The target is a bacterial aspartyl/asparaginyl/proline hydroxylase domain-containing protein.

Target sequence: MSFLSAFAEEQGGELSRAKLVSLPPGHRVYPHIDRGEYYALRNRYHLVLQAGAGSWLKTADETVHMQEGELWWFDNKSIHEAFNGTDTDRIHFIFDLKPGATND

Starting minibinder sequence: MKINLSKLKAIRFLLNFISDLISEKEFLLILEQLKAEFPNSLFFQREGGDEEDSEETREEGYRILETIIERNKRR

Folding the sequences together gives this model.
Amino acid sequence: MSFLSAFAEEQGGELSRAKLVSLPPGHRVYPHIDRGEYYALRNRYHLVLQAGAGSWLKTADETVHMQEGELWWFDNKSIHEAFNGTDTDRIHFIFDLKPGATND
Amino acid sequence: MKINLSKLKAIRFLLNFISDLISEKEFLLILEQLKAEFPNSLFFQREGGDEEDSEETREEGYRILETIIERNKRR
Repeated sequence: MSFLSAFAEEQGGELSRAKLVSLPPGHRVYPHIDRGEYYALRNRYHLVLQAGAGSWLKTADETVHMQEGELWWFDNKSIHEAFNGTDTDRIHFIFDLKPGATND
Repeated sequence: MKINLSKLKAIRFLLNFISDLISEKEFLLILEQLKAEFPNSLFFQREGGDEEDSEETREEGYRILETIIERNKRR
């Protein structure tokens, strides 16, 4: 995959998990931290494939609408939550990069 | 990397650099590239669901992506 491979190389990271994820209409992701060593060692990115205007991500200090066609990173090791207040599915392409071999 | 306004702007700068390449046409190209990965390496999951990587969830992800591509072509 040229986009994913190019971005991973630019970031100096090794691709780990990648998946499509839906947040159905009216559903929320309750406040949480992505816990454990897998997440501690990796940066999680979201490419927004489909999102309606009433879909939000809230972190400790910010509430943002992640728009279609945007690539996001946020600190998933800090508390965060999401809500899809629209009548369409929120679809994100989510992938994790583990920093390169010289990371400590 | 920790999130704060400076880091959010840095991420938006990266997206703006990629966004100078991301027109509707180039977004469609990225969507097609993602679709090509589904038979091999990508699968679909619902938030909070227990879906596992399988032939069925890969096929479902493929169909969802086709739908998104078709939607974007009609714009």

All structures and binding effects here are computed estimates that only experiments could confirm.

The first candidate makes the edits Q33M and E37F in the binder's second helix, and is predicted to bind about as strongly as the starting design. Q33 hydrogen-bonds to target S2 and the backbone of target F3, and E37 to the backbone of target M1. Neither hydrophobic replacement keeps a steady contact, and the pose shifts. Those bonds appear dispensable, or new contacts elsewhere offset them. The starting design remains the parent sequence, the best so far and the basis for further edits.

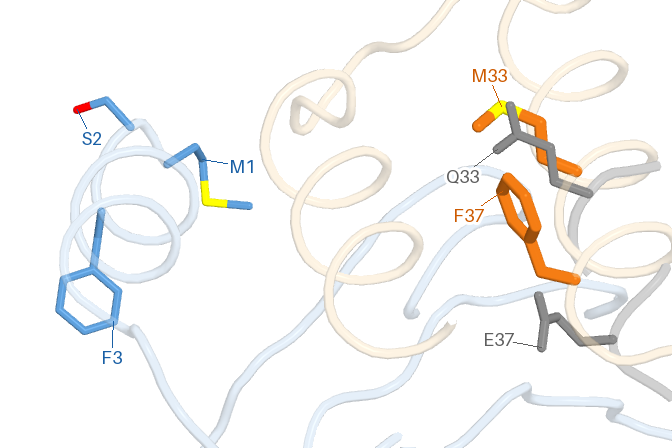
Q33M and E37F beside target M1, S2 and F3, with old side chains gray, new ones orange and target residues blue. Only one of the repeated predictions is pictured each time, with dashes for its possible hydrogen bonds; some don't hold up in repeat predictions, and the text doesn't count them.

For N16I with S19Y, both in the binder's first strand, the predicted change in binding is an increase. Neither original residue has a steady contact. In a shifted pose, I16 grazes target W73 and F74, and Y19 forms a backbone hydrogen bond with target L71. Isoleucine and tyrosine both favor strands, which may help this segment lie along the target's strand. Both edits enter the parent sequence.

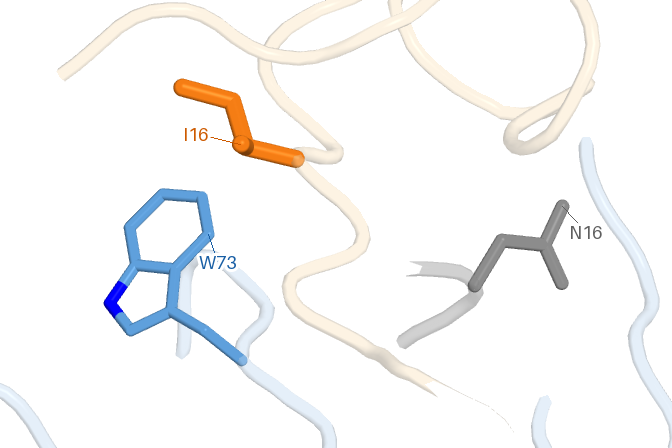
N16I near target W73, with the old binder laid onto the new pose.

Following I16S, F17K and Q33R, predicted binding is sharply reduced. Binder I16 and F17 lose their light contacts with target W72, W73 and F74, position 33 lets go of target S2 and F3, and the pose moves. Polar side chains probably suit that aromatic stretch poorly, though the three effects cannot be separated. The parent sequence stays.

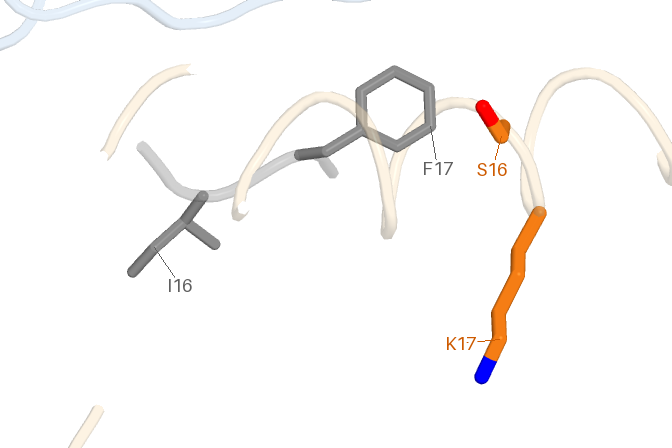
I16S and F17K, with the old binder laid onto the new pose and no target residue close enough to draw.

If we introduce L15N, I30G and E37M, the model gives much looser binding, and the edits are dropped. The pose shifts, and N15 loses the leucine's slight contacts around target W73 and F74. M37 trades a hydrogen bond to target S2 for packing on target L4. In the second helix, I30 rests against target F3, which G30 hardly reaches. Glycine removes a hydrophobic contact and tends to weaken helices, making it a plausible contributor.

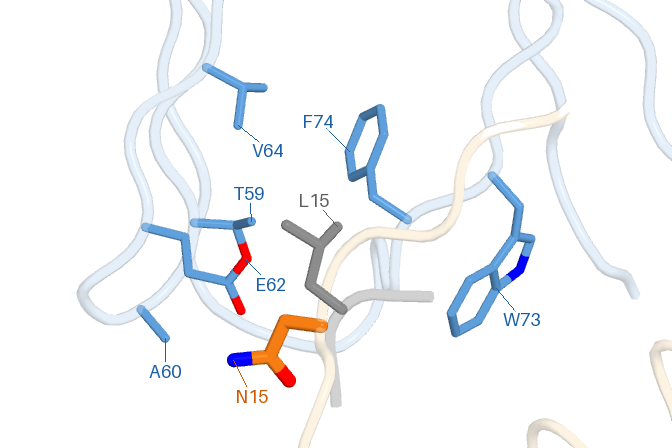
L15N among target T59, A60, E62, V64, W73 and F74.

Under L15S and L34I, predicted affinity holds about steady. S15, in the first helix, brushes much the same target surface as the leucine, and I34, in the second, still packs against target F93. Position 15 evidently need not be hydrophobic, and position 34 accepts a similar aliphatic residue. The parent sequence is unchanged.

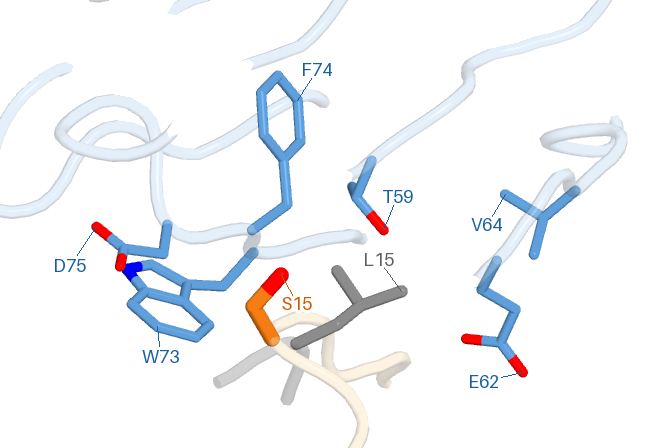
L15S near target T59, E62, V64, W73, F74 and D75.

The candidate with G61I and R75K is predicted to bind far less strongly than the parent sequence and is set aside. It has no reliable pose, so its contacts are unknown. In the parent, G61 in the third helix just reaches target L20, and the terminal R75 forms a salt bridge with target E68. Lysine keeps the charge, so crowding by isoleucine is the likelier cause.

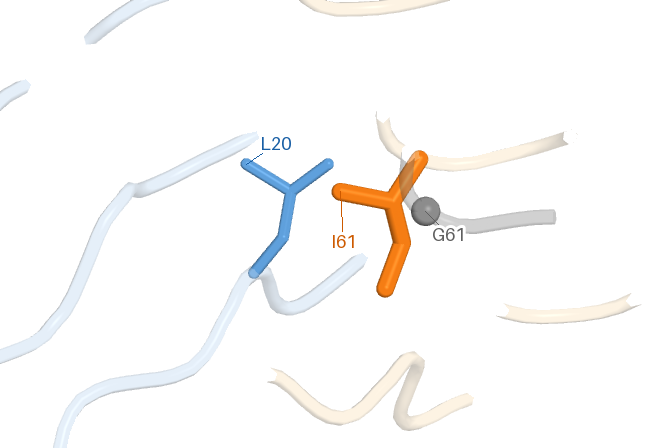
G61I beside target L20.

For D20L with G61L, the computed change in binding is a large decrease, again without a trustworthy pose, and neither is kept. Binder D20, in the first strand, only skims target G69 in the parent. Two failures now share a bulky residue at binder position 61, hinting at little room against target L20, although neither tests it alone.

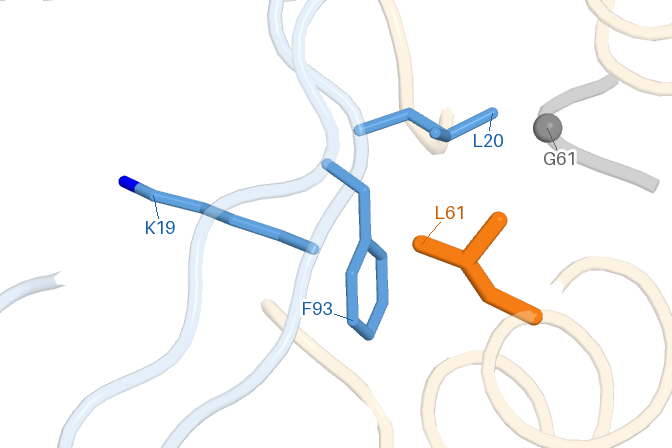
G61L near target K19, L20 and F93, with the variant laid onto the earlier design's pose.

Following F13N, I16L and F38M, predicted binding is essentially unaltered. N13 grazes target E62 as the phenylalanine does. L16 packs more fully than I16, against target T59, E62, V64, W72 and F74. Meanwhile, loop position 38 gives up target L4, A18 and F93 for target L20. Gain and loss may cancel, and the parent sequence stands.

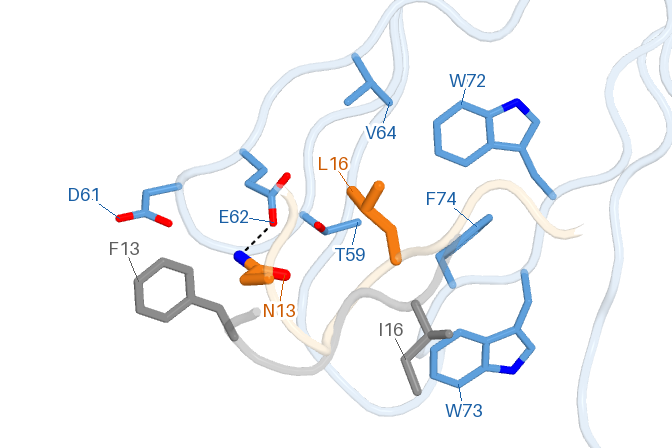
I16L and F13N near target T59, E62, V64, W72 and F74.

If we introduce D20S and I68Y, we can expect much looser binding, so both are discarded. S20 gains a backbone hydrogen bond with target L71. In the third helix, I68 packs on target L49 and I91, whereas Y68 leaves I91 and hydrogen-bonds to target E68 and the backbone of target L49. The added bonds do not explain the drop; tyrosine may fit this aliphatic patch poorly.

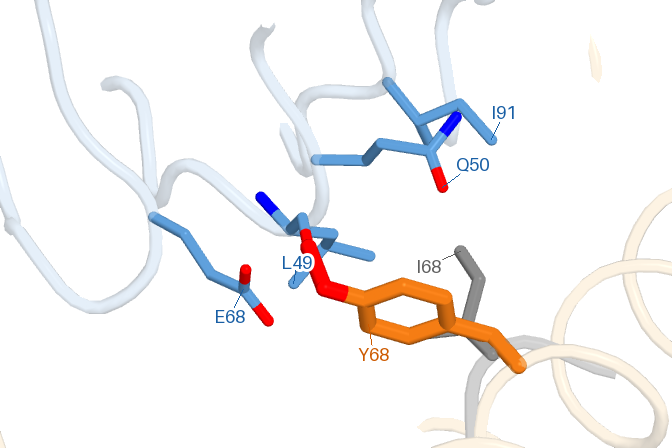
I68Y among target L49, Q50, E68 and I91.

Under F43L, Q45L and G61S, predicted affinity goes down steeply, no dependable pose emerges, and the parent sequence is retained. Binder F43 and Q45 belong to the second strand, which pairs with the backbone of target L20 and S22. F43 also packs on target K19, and Q45 hydrogen-bonds to it. Leucines remove the ring and the amide, while serine puts a polar group near target L20. Any of these could matter.

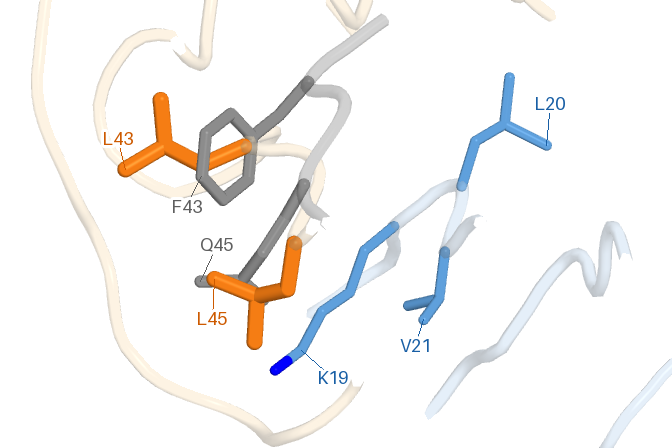
Q45L and F43L beside target K19, L20 and V21.

The candidate with R12Y, L31F and E47D is predicted to bind far more weakly than the parent sequence, has no credible pose and is dropped. Binder R12 has no steady contact in the parent, L31 in the second helix packs on target L49, and loop residue E47 lies across target V21, L23 and V29 while bonding to the backbone of target S22. Aspartate may be too short for that surface, or phenylalanine too large beside target L49.

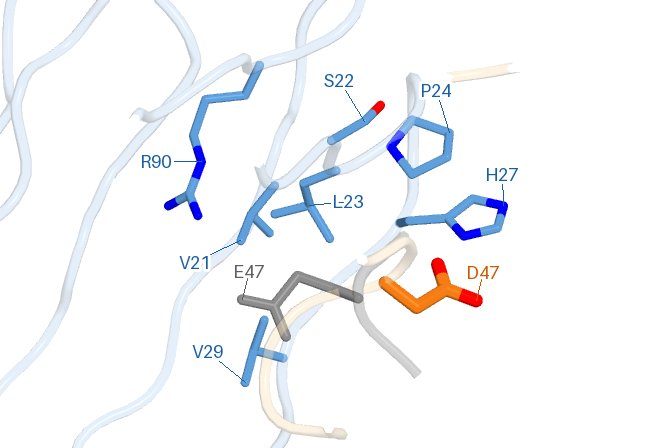
E47D near target V21, S22, L23, V29 and R90.

For F27I, E47Y and I68M, the predicted change in binding is a decrease, and the parent sequence stays. Y47 and M68 keep the contacts of the residues they replace. In the second helix, F27 covers target L49 and G69, but I27 reaches only G69. Losing the ring's reach is a reasonable suspect.

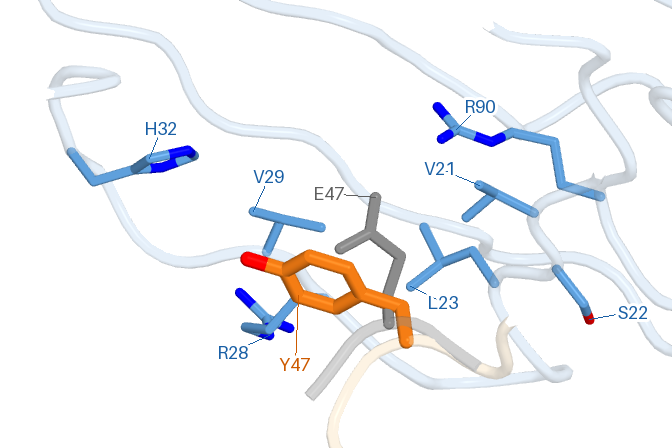
E47Y near target V21, S22, L23, V29 and R90.

Following F27I and Q33M, modelled binding is reduced, and neither edit is adopted. I27 makes only glancing contact with target L49 and G69. M33 still touches target S2 but loses the hydrogen bond to the backbone of target F3. Since Q33M is tolerated in the first candidate and F27I appears in two losses, the evidence leans toward a need for the larger ring at 27.

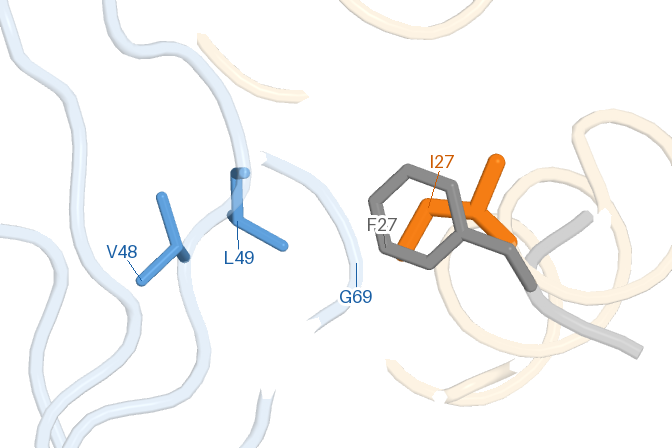
F27I beside target V48, L49 and G69.

If we introduce L14R, L15P and Y19S, the prediction is looser binding, leaving the parent sequence in place. The pose shifts, with R14 grazing target W72 and P15 packing on it. Returning position 19 to serine comes with loss of its backbone hydrogen bond to target L71. Tyrosine may help hold that strand in place, though proline could also distort the backbone leading into it.

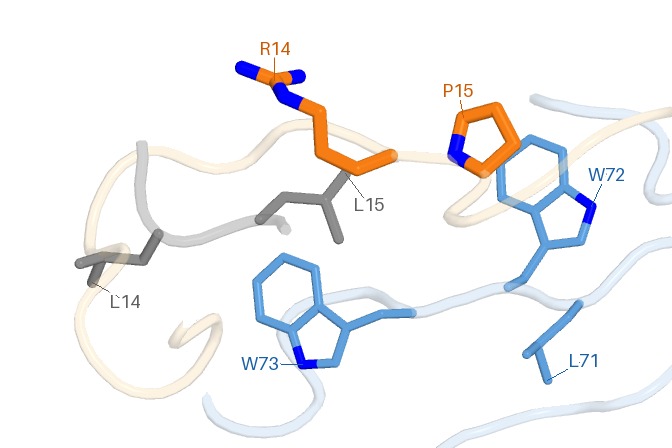
L15P and L14R near target L71, W72 and W73, with the old binder laid onto the new pose.

Under Y19M, L34E and L42V, predicted affinity goes down, and the edits are not kept. M19 loses the bond to target L71, and E34 leaves target F93 for a salt bridge with target R17. Loop residue L42 packs on target K19, L20 and F93, but the shorter V42 only brushes K19. The pose shifts, and binder F27 and I30 lose their contacts too. One salt bridge apparently cannot replace so much hydrophobic packing.

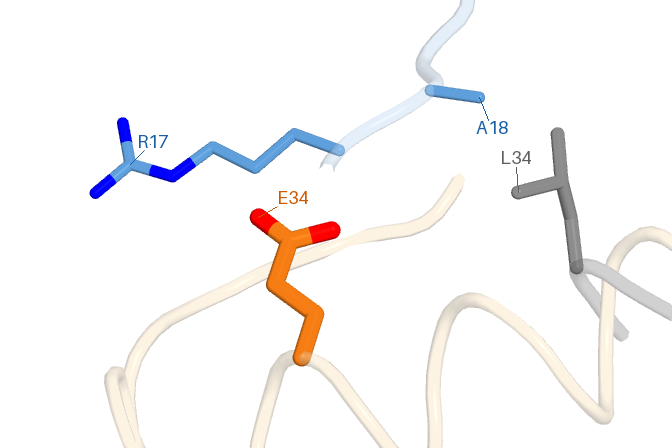
L34E near target R17 and A18, with the old binder laid onto the new pose.

The candidate with I18M and L34F is predicted to bind less strongly than the parent sequence, which is retained. M18, in the first strand, packs on target E70 and W72 where isoleucine has only light contacts. F34 adds target F3, L4 and L47 to its contact with target F93. These gains do not explain the outcome, but binder F38 loses target F93, so the new ring may displace its neighbor.

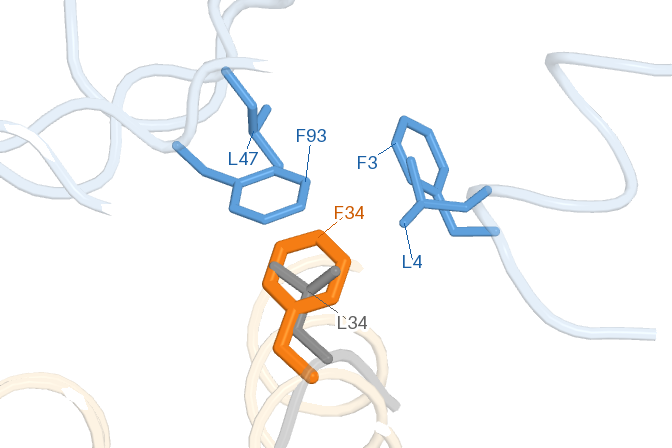
L34F among target F3, L4, L47 and F93.

For L14A, I22K and E47L, the computed change in binding is a large decrease, with no convincing pose, and all are discarded. Binder L14 has no steady contact in the parent, I22 in the loop after the first strand packs on target G69, and E47 spans target V21, L23 and V29. Lysine may bring charge into a packed spot, and leucine lacks glutamate's polar tip, but the cause is unresolved.

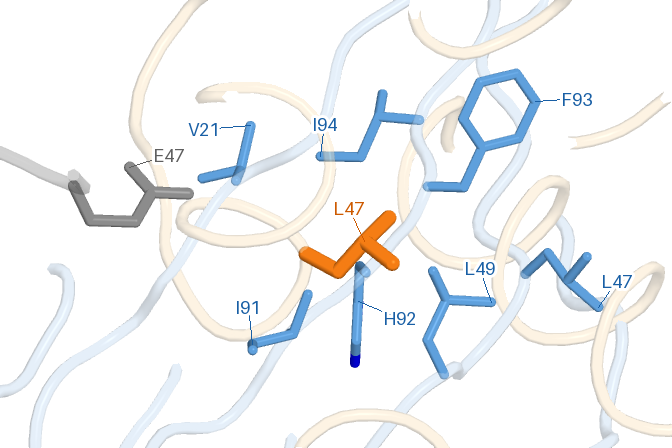
E47L with target V21, L47, L49, I91 and F93, the variant laid onto the earlier design's pose.

Following I11L, D20A and F43Y, predicted binding is enhanced. Position 11 has no steady contact before or after, and Y43 keeps the packing on target K19 and the backbone bond to target L20. A20 gains a backbone hydrogen bond with target L71. Removing an acid near target E70 may ease strand pairing, but D20S gains the same bond in a losing candidate, so the bond alone is not enough. All three edits join the parent sequence.

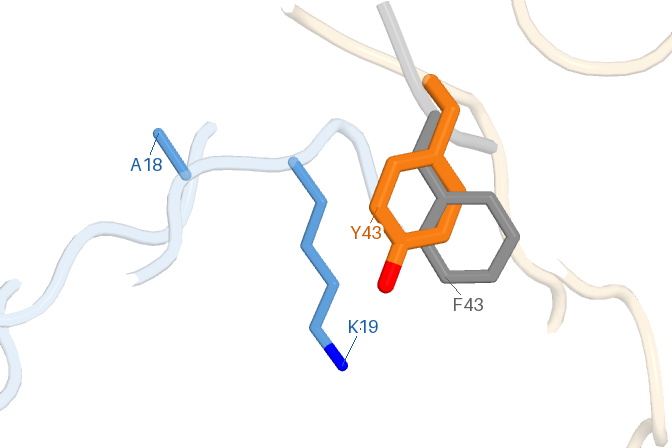
F43Y beside target A18 and K19.

If we introduce L21K, I22F and G61A, the model gives much tighter binding. K21, in the first strand, packs on target E70 as leucine does, now with a complementary charge. F22 keeps the backbone bond to target G69 and reaches target F3 and L47. A61 packs on target L20, suggesting that a methyl group fits where larger or polar residues may not. Binder Y19 also gains target Q11 and W73. No edit can be credited alone, and all three are carried forward.

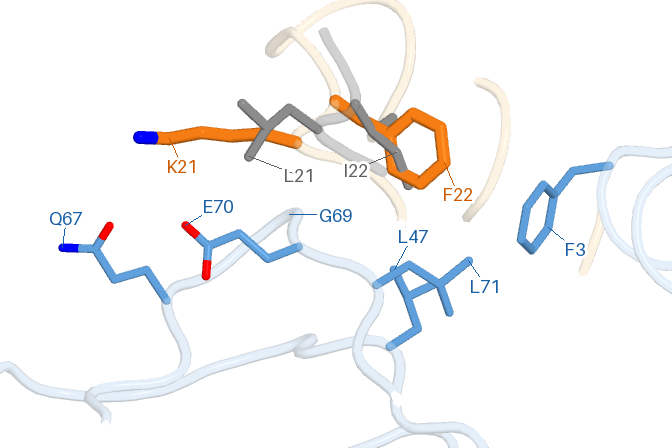
I22F and L21K near target F3, L47, G69, E70 and L71.

This candidate is the best overall and is predicted to bind far more strongly than the starting design, with a confidently modelled interface. It carries I11L, N16I, S19Y, D20A, L21K, I22F, F43Y and G61A.

Final sequence: MKINLSKLKALRFLLIFIYAKFSEKEFLLILEQLKAEFPNSLYFQREGGDEEDSEETREEAYRILETIIERNKRR

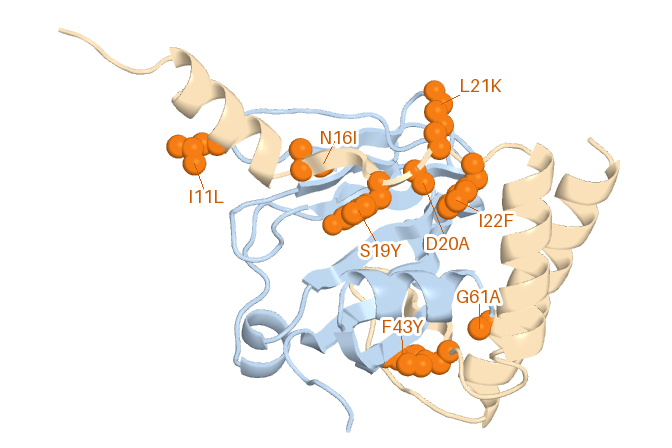
The final complex, with the target pale blue, the binder pale orange and side chains that differ from the start as orange spheres.

The predictions favor a binder that pairs with two target strands and fills the hydrophobic surface between them. Along target G69 to D75, they favor an aliphatic residue at binder position 16, aromatics at 17 and 19, alanine at 20 and lysine at 21. Along target K19 to L23, they favor an aromatic at binder position 43, glutamine at 45 and glutamate at 47. Between the strands, target F3, L20, L47, L49, I91 and F93 are best met by binder phenylalanines at 22, 27 and 38, medium aliphatic residues at 30, 34, 42, 64 and 68, and alanine at 61.

The predictions disfavor bulk at binder position 61, rings at 34 and 68, smaller residues at 27, 30 and 42, and charge at 17 or 34, although each was tested only alongside other edits. Binder positions 13, 15, 33 and 37 look more forgiving, and extra hydrogen bonds or salt bridges are not expected to make up for lost hydrophobic fit.